# Side-chain swaps in a nanobody against a Caldisphaera metallopeptidase

This site on a metallopeptidase from Caldisphaera sp. poses a mixed chemical problem. Its helices and loops place nonpolar side chains among lysines, arginines and an aspartate, so a binder must cover greasy surface without leaving buried charges unpaired. All structures and binding changes here were computed from modelled interfaces, not measured.

Target sequence: MIKYQKDIKLENLVRCVILSLNMDYIKQDNVFIIRSFNTKTKAVARIYSIPSAIRYVMKIEPIYVIEIISEKFDKLTYDEKVKVIIHELLHIPIGFTGGLRPHGDKVNERIVNKLFKKINLENCIY

Starting nanobody: DVQLQASGGGSVQAGGSLRLSCVASQNLDDLASMGWYRQVPGSQRERVALIFEELIDYAGSVEGRFTISRDNAKNSIYLQMNNLKPEDSAVYYCRAALLKEYWGQGTQVTVSS

This is the structural model for those sequences.
Amino acid sequence: MIKYQKDIKLENLVRCVILSLNMDYIKQDNVFIIRSFNTKTKAVARIYSIPSAIRYVMKIEPIYVIEIISEKFDKLTYDEKVKVIIHELLHIPIGFTGGLRPHGDKVNERIVNKLFKKINLENCIY
Amino acid sequence: DVQLQASGGGSVQAGGSLRLSCVASQNLDDLASMGWYRQVPGSQRERVALIFEELIDYAGSVEGRFTISRDNAKNSIYLQMNNLKPEDSAVYYCRAALLKEYWGQGTQVTVSS
Repeated sequence: MIKYQKDIKLENLVRCVILSLNMDYIKQDNVFIIRSFNTKTKAVARIYSIPSAIRYVMKIEPIYVIEIISEKFDKLTYDEKVKVIIHELLHIPIGFTGGLRPHGDKVNERIVNKLFKKINLENCIY
Repeated sequence: DVQLQASGGGSVQAGGSLRLSCVASQNLDDLASMGWYRQVPGSQRERVALIFEELIDYAGSVEGRFTISRDNAKNSIYLQMNNLKPEDSAVYYCRAALLKEYWGQGTQVTVSS
């Protein structure tokens, strides 16, 4: 059975990455971070949004959920964990519209590595 | 504080082109996100084109017609607007964010039929 769990330390790390990269367009109260256990996937993390039709009917602002696949993520080094977090955050459009930016020209390893080199994590405890 | 100065607005017939400029008082590499918004009286400001690092997002209504670009040597971003339509008429504002947000003074774009 898949189990979901909040993790305050992980949430603090994600928020620290957002601040350290100055991603001011991210409405942090509308981004939720959860862990999952017993997932059968190759992914290390996933990001979810609510389809626009549903948000219209329910009168919900755009929100995002970042799921961290515990069994895969916990095997990573600290630097690798931060790169995973950066990668998931890059799926969030600059307009914070509730859509997801796809993999490809704008979400890839090169951009993740570029941002990782700029980030200062001295104040990010994990 | 960051200062932003927008320019390049004007009047043009439908189908025409304009190029907006926004000059920042600070190195663009220090600015996390920048972009263009537009507003008609009585309406909320609407996102037009946004840039964060190498990432660019356009409003659906302008995609394919408008192009945002930046020139770090000139501390400037630009909005090339092609195939303009009357519904593109608005005051266009540039925005930048560094810990807090900063807005340019706006430049009027008027597109006539």

Numbering runs sequentially along each chain, not by an antibody scheme. Swapped residues and the CDR binding loops always belong to the nanobody.

## 1. Glu54 to Tyr

In the starting design, Glu54 of CDR2 formed salt bridges with target Arg110 and Lys114. Tyrosine was predicted to diminish binding sharply. No reliable pose emerged, plausibly because a neutral ring could not replace the charge pairing.

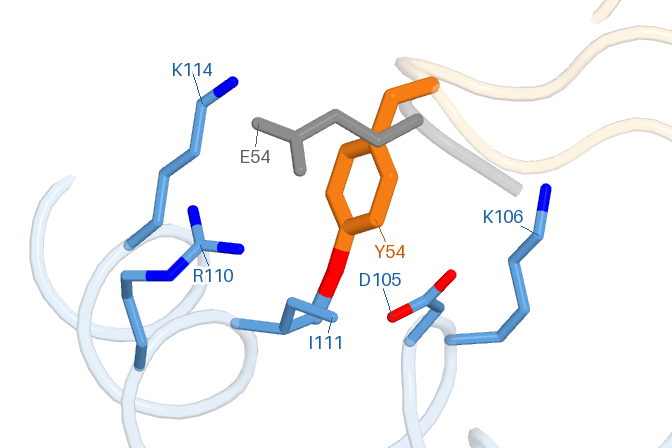
Glu54 to Tyr is shown near target Arg110 and Lys114, with the old side chain gray, the new orange and target residues blue. Here and below, any dashes link polar atoms that lie close in one sampled model; some don't hold up in repeat predictions, and the text doesn't count them.

## 2. Ala32 to Leu, Phe52 to Tyr, Leu55 to Phe

Ala32 in CDR1 touched target Asn22. In CDR2, Phe52 lay against target Met23, Tyr25 and Ile94, and Leu55 against Arg101 and Lys106. Predicted binding hardly moved, and the starting design remained the running best.

Leu32 reached target Leu21 and Lys118, Tyr52 hydrogen-bonded to the Leu21 backbone, and Phe55 added Leu90 and Ile94. Losses elsewhere, including binder Ser33's bond to target Asp24, may have offset these gains.

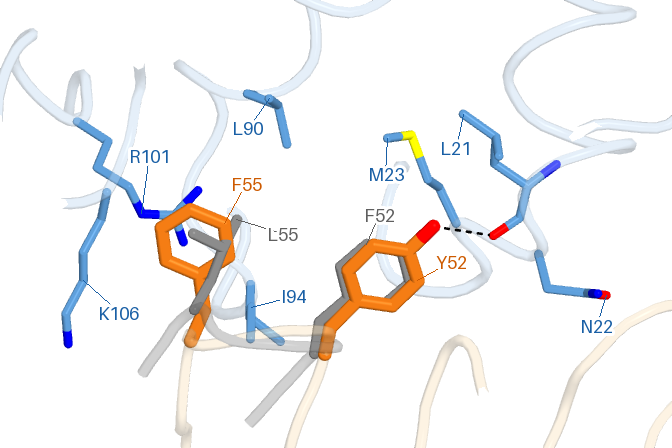
Phe52 to Tyr and Leu55 to Phe are shown with target Leu21, Ile94 and Arg101.

## 3. Leu55 to Ile

Leu55 rested against target Arg101 and Lys106. Its isomer was predicted to diminish binding. The model found no dependable pose; branching nearer the backbone may fit this spot poorly.

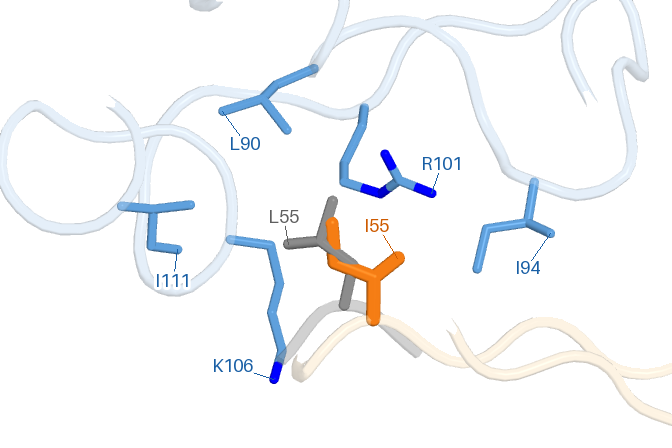
Leu55 to Ile is shown with target Arg101 and Lys106.

## 4. Ala97 to Gln

Ala97 in CDR3 touched target Asp24. Glutamine left predicted binding about level and was not kept. Its backbone bonded to target Asn22, but binder Ser33 lost its bond to Asp24, suggesting an even trade.

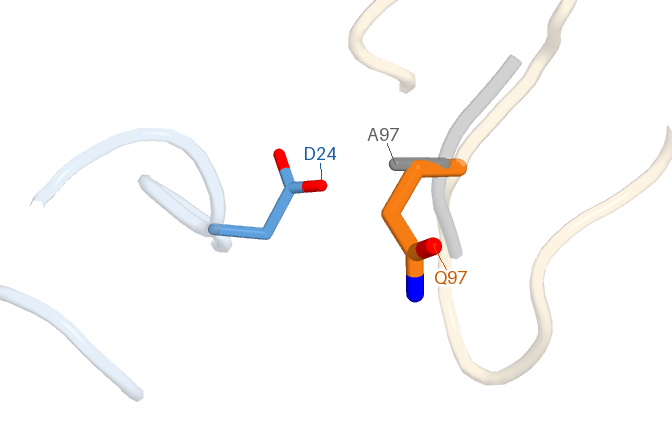
Ala97 to Gln is shown beside target Asp24.

## 5. Leu99 to Arg

Leu99 in CDR3 only grazed target Asn22. This swap was predicted to boost binding and gave a new running best.

Arginine also just brushed Asn22, so its own contacts do not explain the gain. The effect may have been indirect: binder Leu31 now met target Leu21 and bonded through its backbone to Asn22.

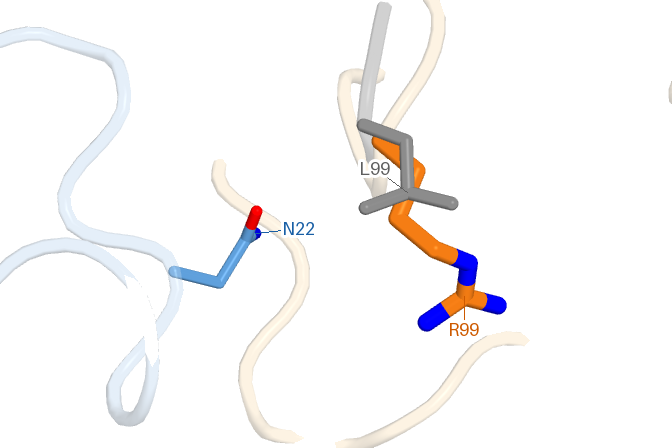
Leu99 to Arg is shown beside target Asn22.

## 6. Ser33 to Asn

Ser33 in CDR1 hydrogen-bonded to target Asp24. With asparagine, predicted binding was essentially unchanged, so serine stayed. Asn33 retained that bond and also reached the target's Asn22 backbone, perhaps gaining only enough to pay for shedding water.

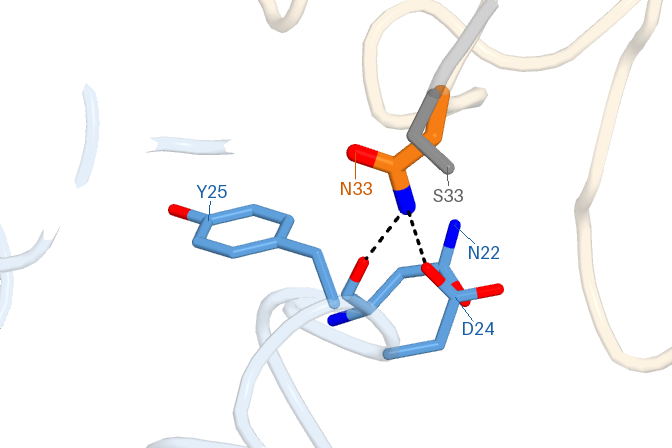
Ser33 to Asn is shown with target Asn22 and Asp24.

## 7. Leu31 to Tyr

Leu31 in CDR1 leaned on target Leu21, its backbone bonded to Asn22. The model predicted diminished binding for tyrosine. The ring touched target Asn22 and Lys118 but gave up the earlier interactions, possibly because its bulk displaced the loop.

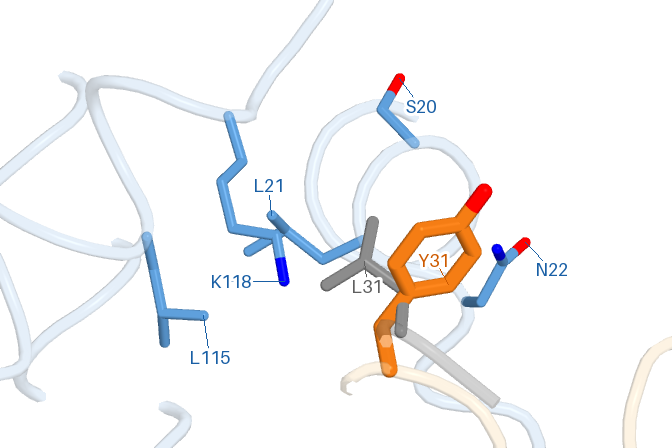
Leu31 to Tyr is shown with target Leu21, Asn22 and Lys118.

## 8. Phe52 to Tyr

Phe52 sat among target Met23, Tyr25 and Ile94. Made alone, the swap was predicted to boost binding, and it joined Arg99 in the running best.

The ring kept its neighbours while the hydroxyl bonded to the target's Leu21 backbone, probably adding a polar anchor at little cost in fit. The accompanying swaps in step 2 may have masked this benefit.

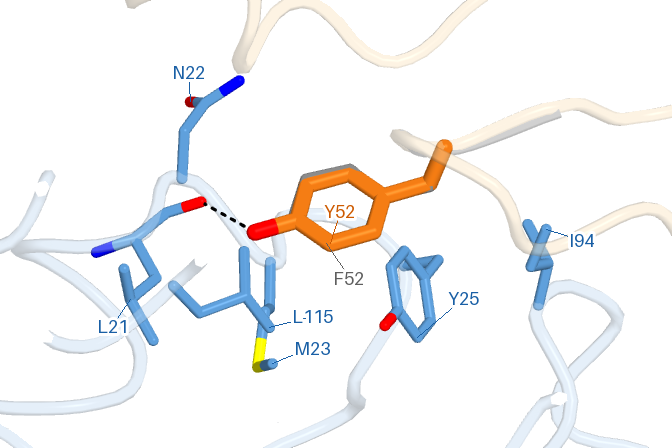
Phe52 to Tyr is shown with target Leu21, Met23, Tyr25 and Ile94.

## 9. Ser33 to Asn, Met34 to Gln, Leu55 to Phe

Ser33 bonded to target Asp24, Met34 in CDR1 made no lasting target contact, and Leu55 touched target Ile94, Arg101 and Lys106. Together the swaps were predicted to boost binding, and all were carried forward.

The pose shifted. Asn33 bonded to target Asn22 and Asp24, Phe55 kept leucine's partners, and Gln34 still lacked a stable contact. Binder Asp29 engaged target Lys114 and Lys118, while binder Asp30 and Leu31 lost interactions. The new seating may explain the gain, but no single swap can take the credit.

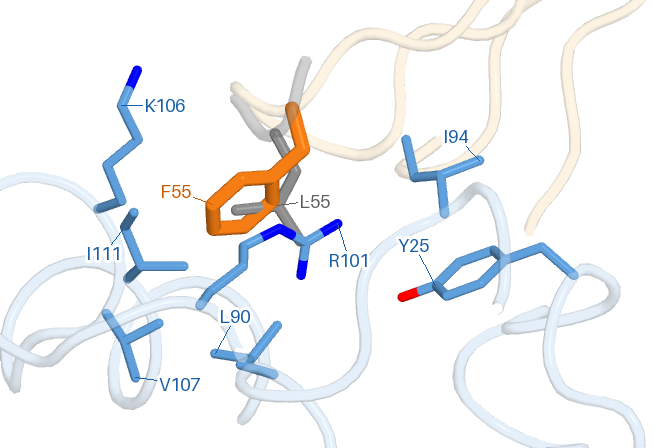
Leu55 to Phe is shown with target Ile94, Arg101 and Lys106.

## 10. Ala32 to Lys, Phe55 to Tyr, Asp57 to Ala

Ala32 skimmed target Leu21, Leu115 and Lys118, Phe55 covered Ile94, Arg101 and Lys106, and Asp57 in CDR2 touched target Ile94. The combination was predicted to diminish binding greatly.

Tyr55 bonded to the target's Lys106 backbone and Ala57 still met Ile94, but Lys32 lay against target Lys118. Adding positive charge and removing negative charge near a basic surface probably hurt, though the swaps were not separated.

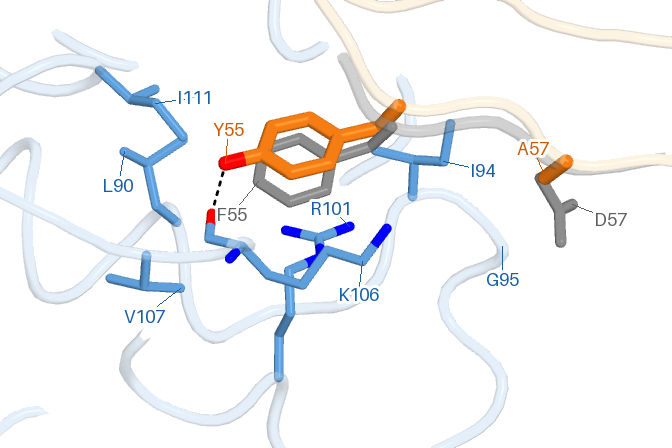
Phe55 to Tyr and Asp57 to Ala are shown with target Ile94, Arg101 and Lys106.

## 11. Leu50 to Phe

Leu50 in CDR2 contacted target Tyr25 and Ile94. Predicted binding diminished with phenylalanine. The ring kept those partners, but binder Tyr52 lost touch with Ile94, which suggests crowding.

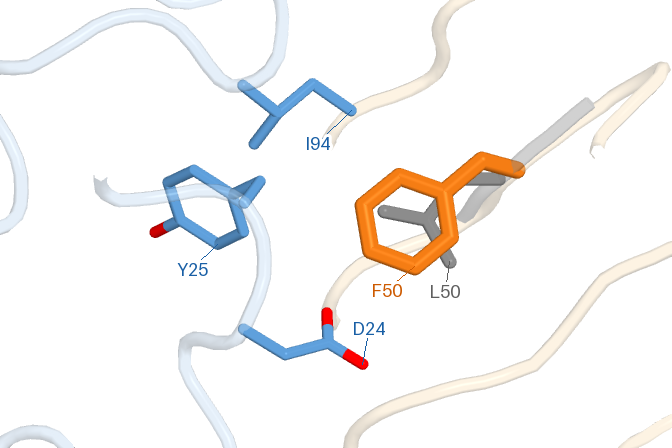
Leu50 to Phe is shown with target Tyr25 and Ile94.

## 12. Leu98 to Asp

Leu98 in CDR3 nestled against target Leu21 and Lys118, its backbone bonded to Asn22. Aspartate was predicted to diminish binding severely. It hydrogen-bonded to Asn22 but lost the packing, and binder Asp29 released target Lys114 and Lys118. Despite the nearby lysine, this position apparently needed nonpolar bulk.

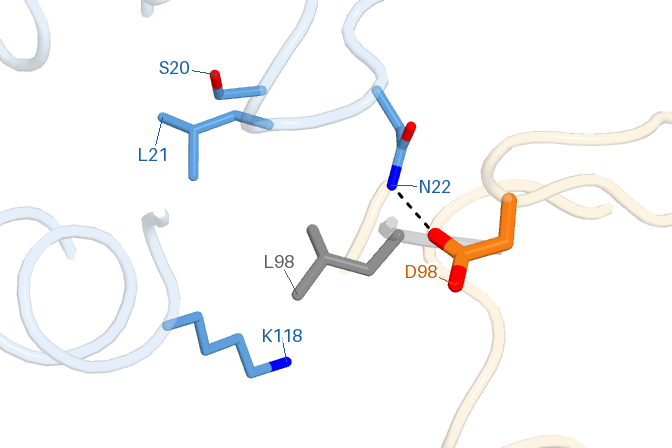
Leu98 to Asp is shown with target Leu21, Asn22 and Lys118.

## 13. Tyr52 to Gly

Tyr52 bonded to the target's Leu21 backbone and touched Leu21, Met23, Tyr25, Ile94 and Leu115. Removing its side chain greatly diminished predicted binding. The variant could not be placed with confidence, probably because glycine left the nonpolar centre of the site unfilled.

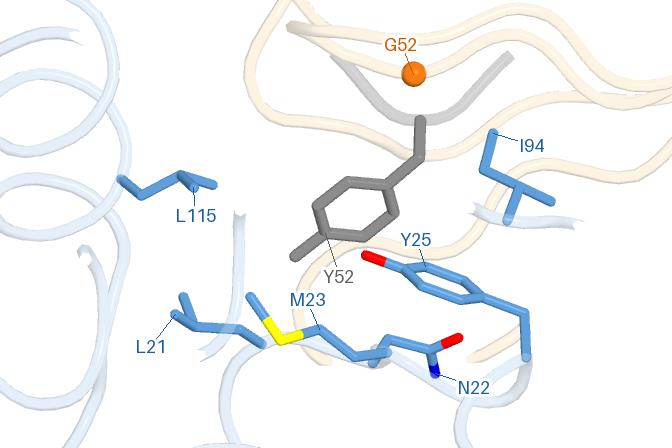
Tyr52 to Gly is shown laid onto the earlier design's pose, with target Leu21, Met23 and Tyr25.

## 14. Arg95 to Tyr

Arg95 in CDR3 formed a salt bridge with target Asp24. This step was predicted to diminish binding markedly. Tyr95 hydrogen-bonded to Asp24, likely a poor substitute for an opposite charge, and binder Asn33 lost contacts with target Asn22.

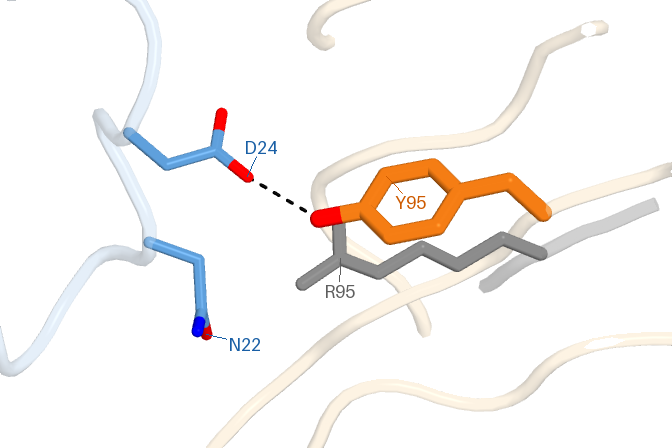
Arg95 to Tyr is shown with target Asn22 and Asp24.

## 15. Tyr52 to Phe, Arg95 to Tyr, Arg99 to Asn

Tyr52 bonded to the target's Leu21 backbone, Arg95 paired with target Asp24, and Arg99 now touched target Asn120. Greatly diminished binding was predicted.

Asn99 formed hydrogen bonds with target Ser20, Asn22, Lys118 and Asn120, but Phe52 lacked the hydroxyl anchor and Tyr95 scarcely reached Asp24. Steps 8 and 14 suggest that these losses outweighed the new bonds.

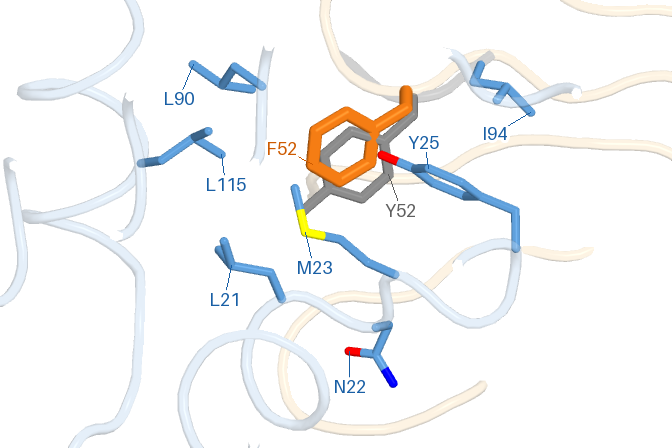
Tyr52 to Phe is shown with target Leu21, Met23 and Tyr25.

## 16. Glu54 to Thr

Glu54 paired with target Arg110 and lay against Ile111. Threonine was predicted to diminish binding. It lost the salt bridge and only grazed Ile111, suggesting, as in step 1, that negative charge mattered here.

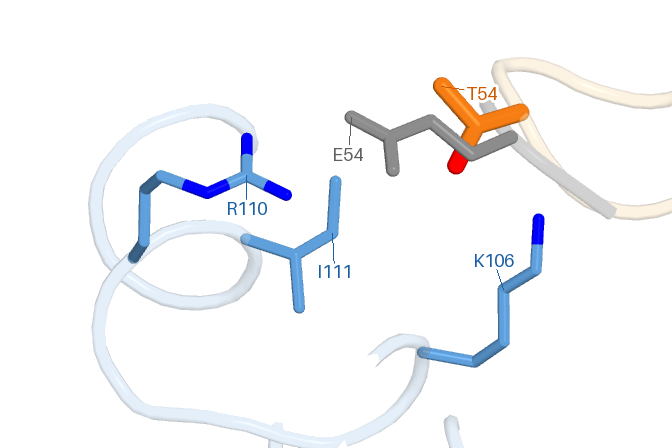
Glu54 to Thr is shown with target Arg110 and Ile111.

## What the predictions favor

The overall best design came from step 9 and carried Asn33, Gln34, Tyr52, Phe55 and Arg99. Its interface was modelled with confidence, and the swaps together were predicted to boost binding greatly over the start.

Final nanobody: DVQLQASGGGSVQAGGSLRLSCVASQNLDDLANQGWYRQVPGSQRERVALIYEEFIDYAGSVEGRFTISRDNAKNSIYLQMNNLKPEDSAVYYCRAALRKEYWGQGTQVTVSS

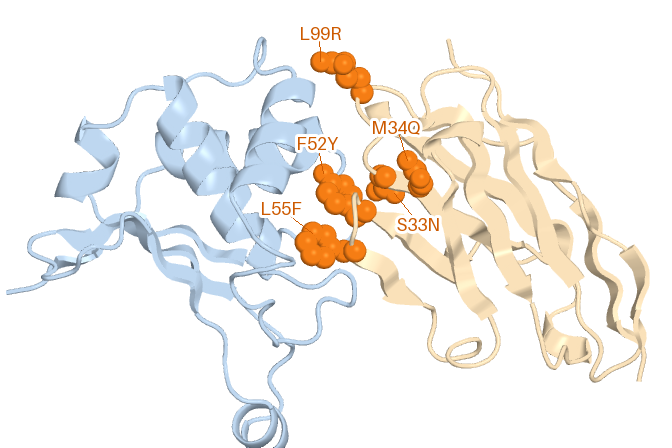
The final complex is shown with the target pale blue, the binder pale orange and the changed side chains as orange spheres.

The predictions favor a nonpolar centre bordered by matched charges. Binder position 52 is best served by tyrosine, which covers target Met23, Tyr25 and Ile94 while bonding to the Leu21 backbone. Leucine suits binder positions 50 and 98. Around them, binder Arg95 pairs with target Asp24, and binder Asp29, Glu53 and Glu54 face the target's basic Arg110, Lys114 and Lys118. In the binder, Arg99 is favored for unclear reasons, and Asn33, Gln34 and Phe55 are supported only as a group.

The predictions argue against removing the ring at binder position 52, neutralizing 54 or 95, putting aspartate at 98 or isoleucine at 55, and placing aromatic bulk at 31 or 50. Extra hydrogen bonds are not expected to make up for lost central packing or charge pairing.